Minibinder design against a DUF192 domain-containing protein

The target was a DUF192 domain-containing protein from a Dehalococcoidia bacterium.

Target sequence: MSLKGHAFVLEIAATPAERARGLMHRESLAENAGMLFVFPQESHLNFWMKNTLISLDILYMDSAGVVVDIQTMVPQPGVPDSELRHYPSAAPAQYALEINAGLAESLGFAVGNQAYFR

Starting binder sequence: DLRRFLRRGKVLDEDGNEVEATDVRLSFDPDAFDLVLRYRDEDGEPRERRFPLRPGSRYILVIETDED

This is the structural model for those sequences.
Amino acid sequence: MSLKGHAFVLEIAATPAERARGLMHRESLAENAGMLFVFPQESHLNFWMKNTLISLDILYMDSAGVVVDIQTMVPQPGVPDSELRHYPSAAPAQYALEINAGLAESLGFAVGNQAYFR
Amino acid sequence: DLRRFLRRGKVLDEDGNEVEATDVRLSFDPDAFDLVLRYRDEDGEPRERRFPLRPGSRYILVIETDED
Repeated sequence: MSLKGHAFVLEIAATPAERARGLMHRESLAENAGMLFVFPQESHLNFWMKNTLISLDILYMDSAGVVVDIQTMVPQPGVPDSELRHYPSAAPAQYALEINAGLAESLGFAVGNQAYFR
Repeated sequence: DLRRFLRRGKVLDEDGNEVEATDVRLSFDPDAFDLVLRYRDEDGEPRERRFPLRPGSRYILVIETDED
């Protein structure tokens, strides 16, 4: 079977401060844009949509860059931190990719897909 | 599984060549502020490919799926 590649131009969030900010306050992302969150080790990751104004798909990836979980996250304007929804990874992950919501379904992304850097 | 950000089971070096690699590892280097892909090439030689994490830099990640 043939493989098809889907390329994204990503900002990187590698420090604790960058990861905490993420895509906060962004009013849009270009269709092929997103953010890659890099963690120092594999663990169960937990994301939320604090101060995030656009709907996002999140792809959790293990230490090998294999997708292990895919979720869609929606903005919660006006919700205090203690009440925000959490989106924990279904399996240990070391990376998380945030892209525009709906792309995972439209592009056919699934658990087991492999990522690589061009 | 030793497939660490591999393209079809192989490391893609910075020239775009596919390498049959072993000991593949991706890590963050906090002193240089780089993502670092390390591996051994087919001759067993240690190699690395670095992705600097500086403002304004663009990094292309490809997600592979089965074709239709």

Binding was never measured, and every structure and outcome described here is a computational prediction.

In round 1, I60→F + I63→S was predicted to be very harmful, and the starting design remained the current lead. Both positions lay on binder strand 6, where I60 had rested against target R118 and I63 against target F8, L97, F109 and A115. The mutant could not be placed reliably on the target. Serine probably suited that hydrophobic patch poorly, although the bulkier F60 may also have contributed.

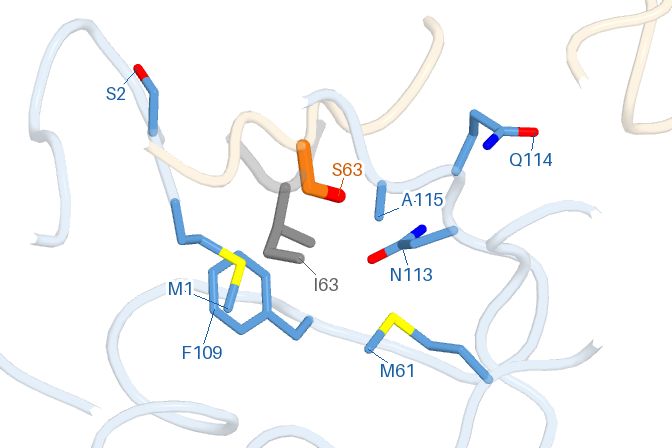
Binder I63→S, with the old side chain in gray, the new one in orange and target residues, including M61, F109 and A115, in blue. The close-ups each come from a single predicted structure, whose polar contacts are dashed; the text counts only contacts that most of the models share.

Round 2 tried I60→V alone, which was predicted to be neutral and was not kept. Valine, also β-branched, preserved both the backbone hydrogen bond and the packing with target R118, suggesting that isoleucine's extra carbon added little.

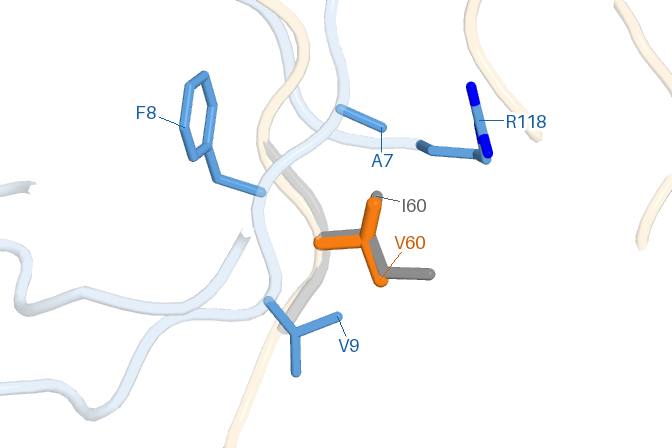
Binder I60→V beside target A7, F8, V9 and R118.

With R49→E + R58→Q in round 3, predicted affinity fell and the pair was dropped. Binder R49, on strand 5, had hydrogen-bonded to the backbone of target R118, while loop residue R58 had touched target V9. No dependable complex emerged. Glutamate cannot replace arginine as a hydrogen-bond donor, which offered one possible explanation.

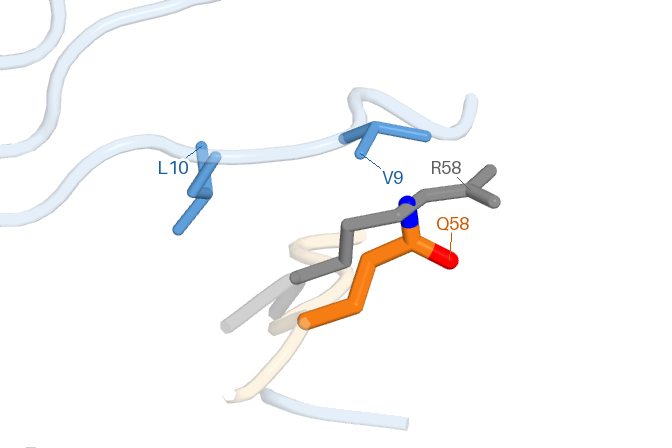
Binder R58→Q near target V9 and L10.

Round 4 introduced V62→N, and the predicted effect was negative. This strand 6 valine had contacted target G5, A7, Y116 and R118 and paired with the backbone of Y116. The mutant's binding position was uncertain, and it was discarded. Polar asparagine favors strands less than valine does, so it may have disturbed both packing and pairing.

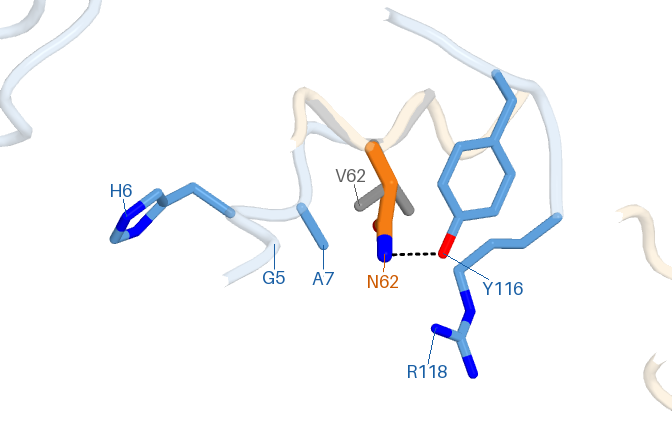
Binder V62→N among target G5, A7, Y116 and R118.

In round 5, G9→R + R58→K increased predicted affinity and became the current lead. Glycine on binder strand 1 had made no lasting contact, whereas R9 reached target L3, Q114 and Y116. Binder K58 retained target V9 and added L10 and E11, whose negative charge could suit lysine. Binder L26 also gained a backbone hydrogen bond with target A64. Either mutation could have supplied the benefit.

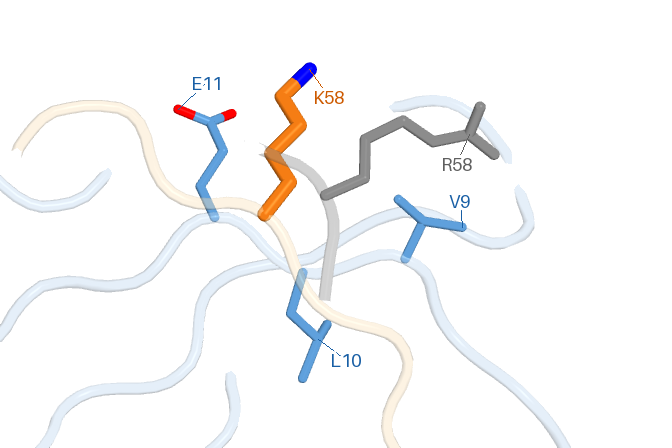
Binder R58→K alongside target V9, L10 and E11.

L12→I + L26→F, in round 6, was predicted to be deleterious and was set aside. On binder strand 1, I12 lost leucine's contact with target R118. On strand 3, F26 kept target Y95 and F117 and reached V38, but gave up G65 and the backbone bond with A64. The larger ring may have pulled the strand away from that pairing.

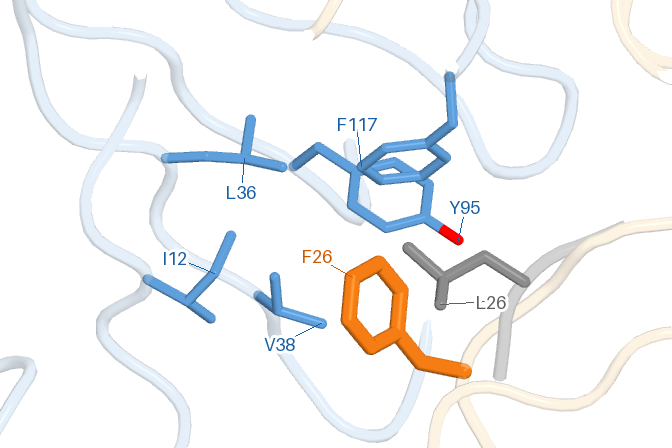
Binder L26→F near target V38, Y95 and F117, with the old binder superimposed on the new pose.

Round 7 combined F28→I + D66→F, and predicted affinity fell sharply, leaving the current lead unchanged. Binder F28, on strand 3, had lain against target V38, P40 and Y95, with its backbone hydrogen-bonded to Y95. Isoleucine touched only target A14 and V38. On strand 6, F66 settled against target L3, which aspartate had merely grazed. Losing the ring at position 28 plausibly outweighed that gain.

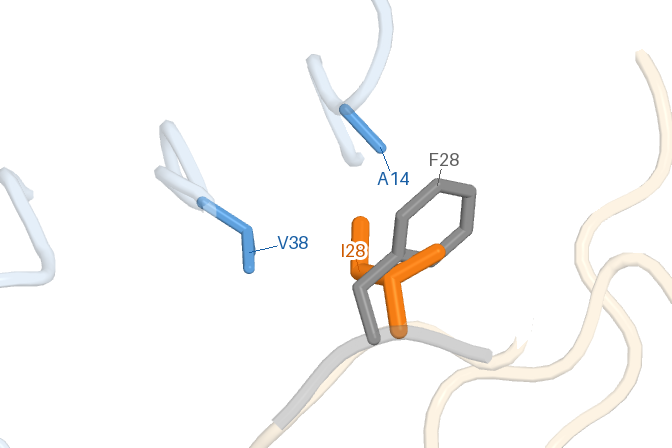
Binder F28→I near target A14 and V38, with the old binder superimposed on the new pose.

For L12→K + E64→L in round 8, the predicted effect was strongly negative, and neither mutation was retained. Binder K12 still touched target R118, now putting like charges together. On strand 6, L64 kept the backbone bond with target Q114 but lost glutamate's hydrogen bond to target Y116 and its contact with L3. Repulsion, the missing bond or both could have been responsible.

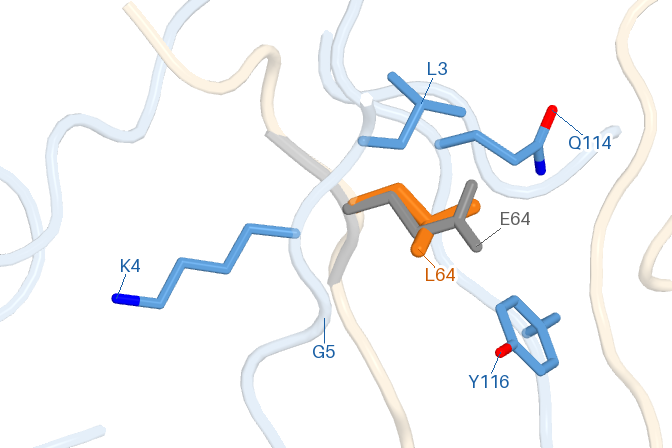
Binder E64→L beside target L3, Q114 and Y116.

Round 9 tested F33→L + L61→M, which was predicted to be harmful and was rejected. Binder F33, on strand 4, had reached target A14 and T15, but the smaller leucine found no stable partner. On strand 6, M61 kept its backbone bond with target F8 while exchanging contact with Y116 for L36. Reduced packing seemed a likely cause, since binder F28 also lost target P40.

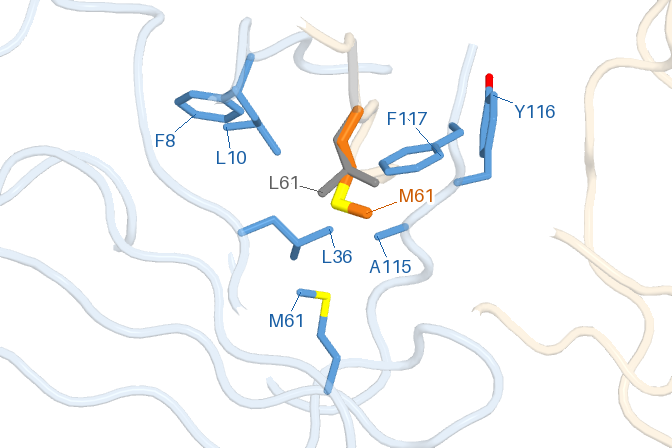
Binder L61→M among target F8, L10, L36 and F117.

Predicted affinity decreased steeply with E18→N + Y59→D in round 10, so the current lead stood. Binder E18, on strand 2, had no persistent target contact. Y59, on strand 6, had paired with the backbone of target L10 and covered I12 and F117. The mutant had no trustworthy placement, perhaps because a carboxylate had replaced a ring against those nonpolar residues.

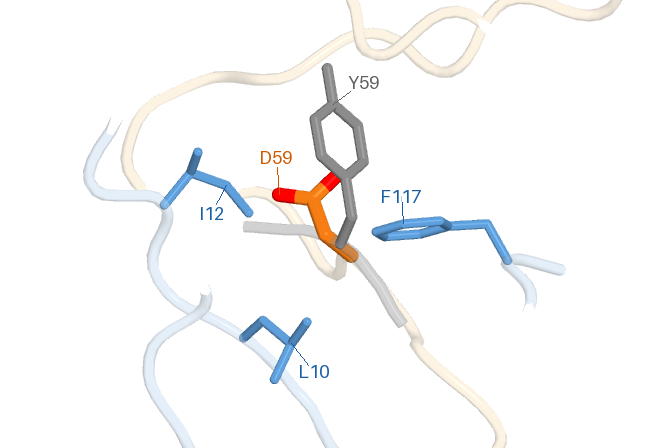
Binder Y59→D near target L10, I12 and F117.

In round 11, the single mutation F28→L was predicted to be highly deleterious and was not adopted. Phenylalanine had engaged target V38, P40 and Y95, whereas leucine left the binding arrangement unresolved. Hydrophobicity alone was apparently insufficient here, and the ring's flat shape and reach probably mattered.

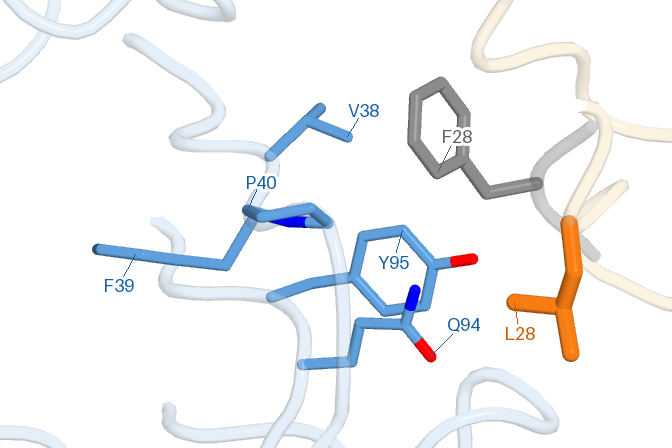
Binder F28→L near target V38, P40 and Y95, with the variant superimposed on the earlier pose.

Round 12 made T65→I, and predicted affinity rose, giving a new current lead. This strand 6 position kept its backbone bond with target K4 and its packing against H6 and F109. It lost threonine's hydrogen bond to target H6 but added packing with K4 and N113. The larger nonpolar surface seemed to compensate for the missing hydroxyl.

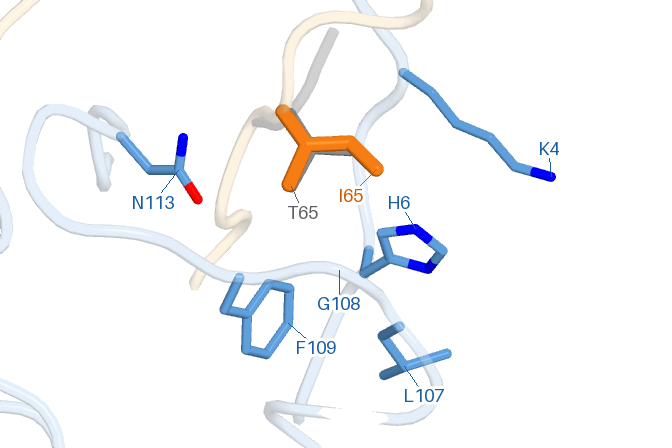
Binder T65→I among target K4, H6, F109 and N113.

V11→W + F28→W followed in round 13 and was predicted to be very harmful. On binder strand 1, W11 lost valine's faint contact with target Y116. Binder W28 retained target P40 but lost V38 and Y95. The binder shifted, and its L26 no longer paired with target A64. Tryptophan may have been too large at either site, and both mutations were dropped.

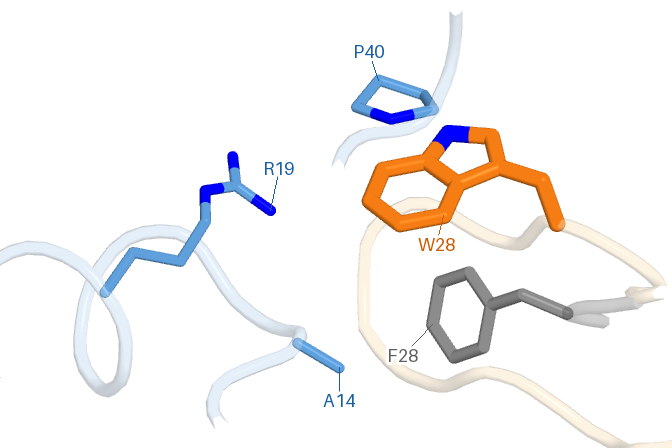
Binder F28→W near target A14, R19 and P40, with the old binder superimposed on the new pose.

In round 14, L35→W + I65→S greatly decreased predicted affinity and was discarded. Binder L35, on strand 4, had fitted against target I12, V38 and F117, while I65 had met target K4, H6, F109 and N113. Crowding by tryptophan and lost packing with serine were both plausible, but there was no reliable complex to distinguish them.

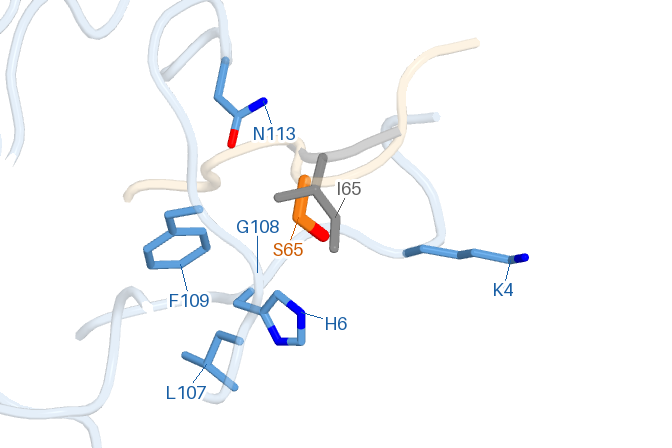
Binder I65→S beside target K4, H6, F109 and N113.

Round 15 paired S27→A + I60→V, which was predicted to be beneficial and became the current lead. On binder strand 3, A27 brushed target S63 and Y95 as serine had, and now also F117. Binder V60 kept the same interactions with target R118. These contacts did not explain the gain. The neutral result in round 2 hinted at a role for alanine, though it came from a different background.

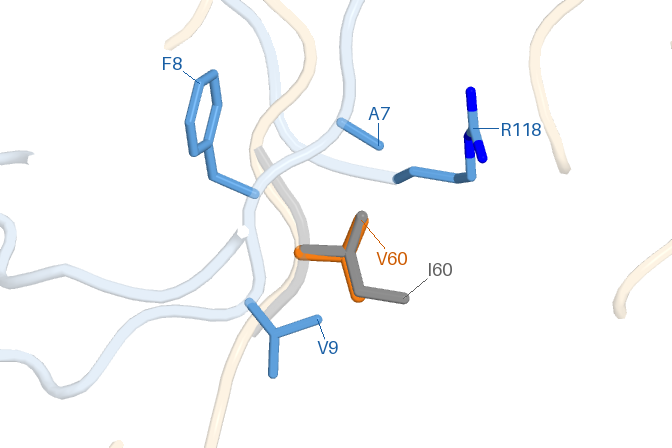
Binder I60→V with target A7, F8, V9 and R118.

F5→R + I65→T, in round 16, left predicted affinity about the same and was not carried forward. Neither residue at position 5, in binder helix 1, had a consistent target contact at this stage. Binder T65 regained the hydrogen bond to target H6 and lost packing with K4. Given round 12, either isoleucine's advantage depended on context or the arginine offset its loss.

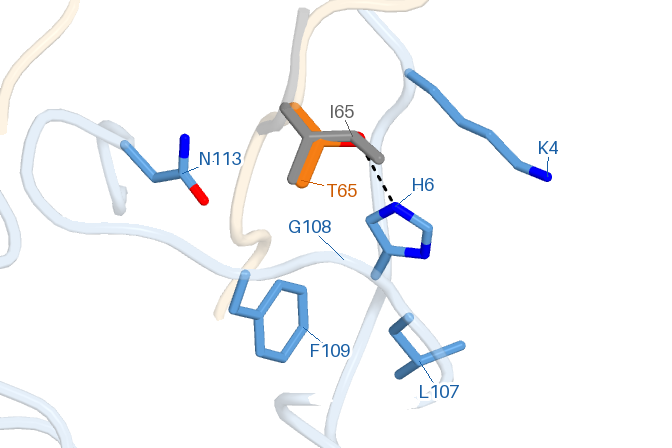
Binder I65→T near target K4, H6 and F109.

Round 17 tried V36→N + L37→A, with a strongly negative predicted effect, and the current lead was retained. On binder strand 4, V36 had skimmed target F117 and L37 had leaned on Y116. Neither replacement stayed in contact. Binder L26 also lost target A115, and binder F51 lost target R118, suggesting that removing these hydrophobic side chains loosened the surrounding sheet.

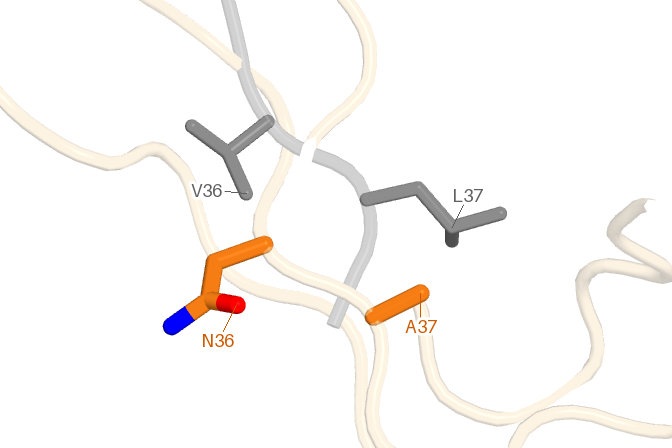
Binder V36→N + L37→A, with the old binder superimposed on the new pose and no target residue near enough to draw.

In round 18, Y59→L + I65→F was predicted to be severely deleterious and was rejected. Binder Y59 had contacted target I12, and binder I65 had contacted target K4, H6 and F109. The mutant could not be positioned with confidence. Removing a ring near one end of strand 6 or adding one near the other may have upset its backbone pairing.

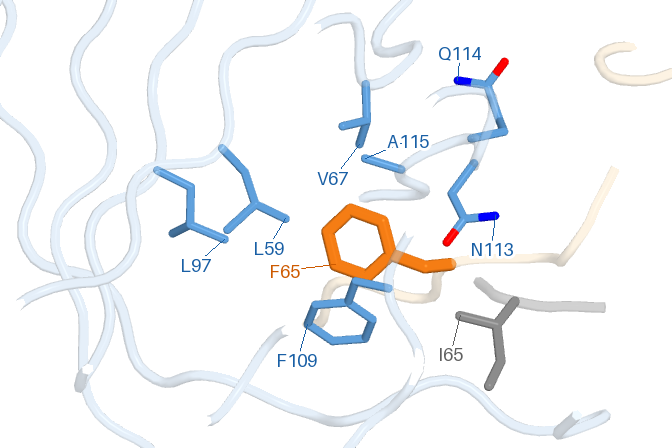
Binder I65→F with target L97, F109, N113 and A115.

The best design was the lead from round 15, carrying G9→R + S27→A + R58→K + I60→V + T65→I. Its predicted affinity was far higher than that of the starting design, and its interface was modelled with confidence.

Final binder sequence: DLRRFLRRRKVLDEDGNEVEATDVRLAFDPDAFDLVLRYRDEDGEPRERRFPLRPGSKYVLVIEIDED

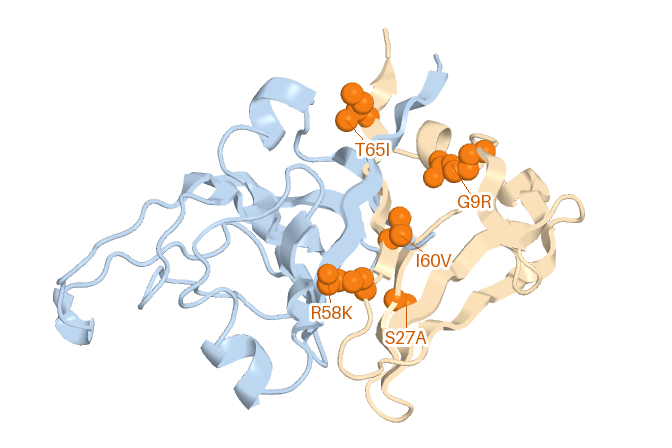
The final complex, with the target in pale blue, the binder in pale orange and side chains that differ from the start as orange spheres.

Overall, the predictions favored a binder whose strand 6 paired with target S2, K4, H6, F8 and L10 on one side and Q114, Y116 and R118 on the other. Along that strand they favored aromatic Y59, valine or isoleucine at 60, aliphatic L61, V62 and I63, and an E64 able to hydrogen-bond to target Y116. Binder position 65 suited a β-branched residue, with isoleucine ahead of threonine when compared alone. R9 with K58, and A27 with V60, were predicted to be helpful as pairs, although R9 had no steady contact in the final complex.

Beside that strand, the predictions favored phenylalanine at binder position 28 against target V38, P40 and Y95, supported by leucines at 26, 35 and 37 and by F33. The clearest things to avoid were leucine at binder position 28 and asparagine at 62. Paired mutations also argued, less directly, against polar residues at hydrophobic contacts, larger rings at 26, 28, 35 or 65, and a lysine at 12 beside target R118.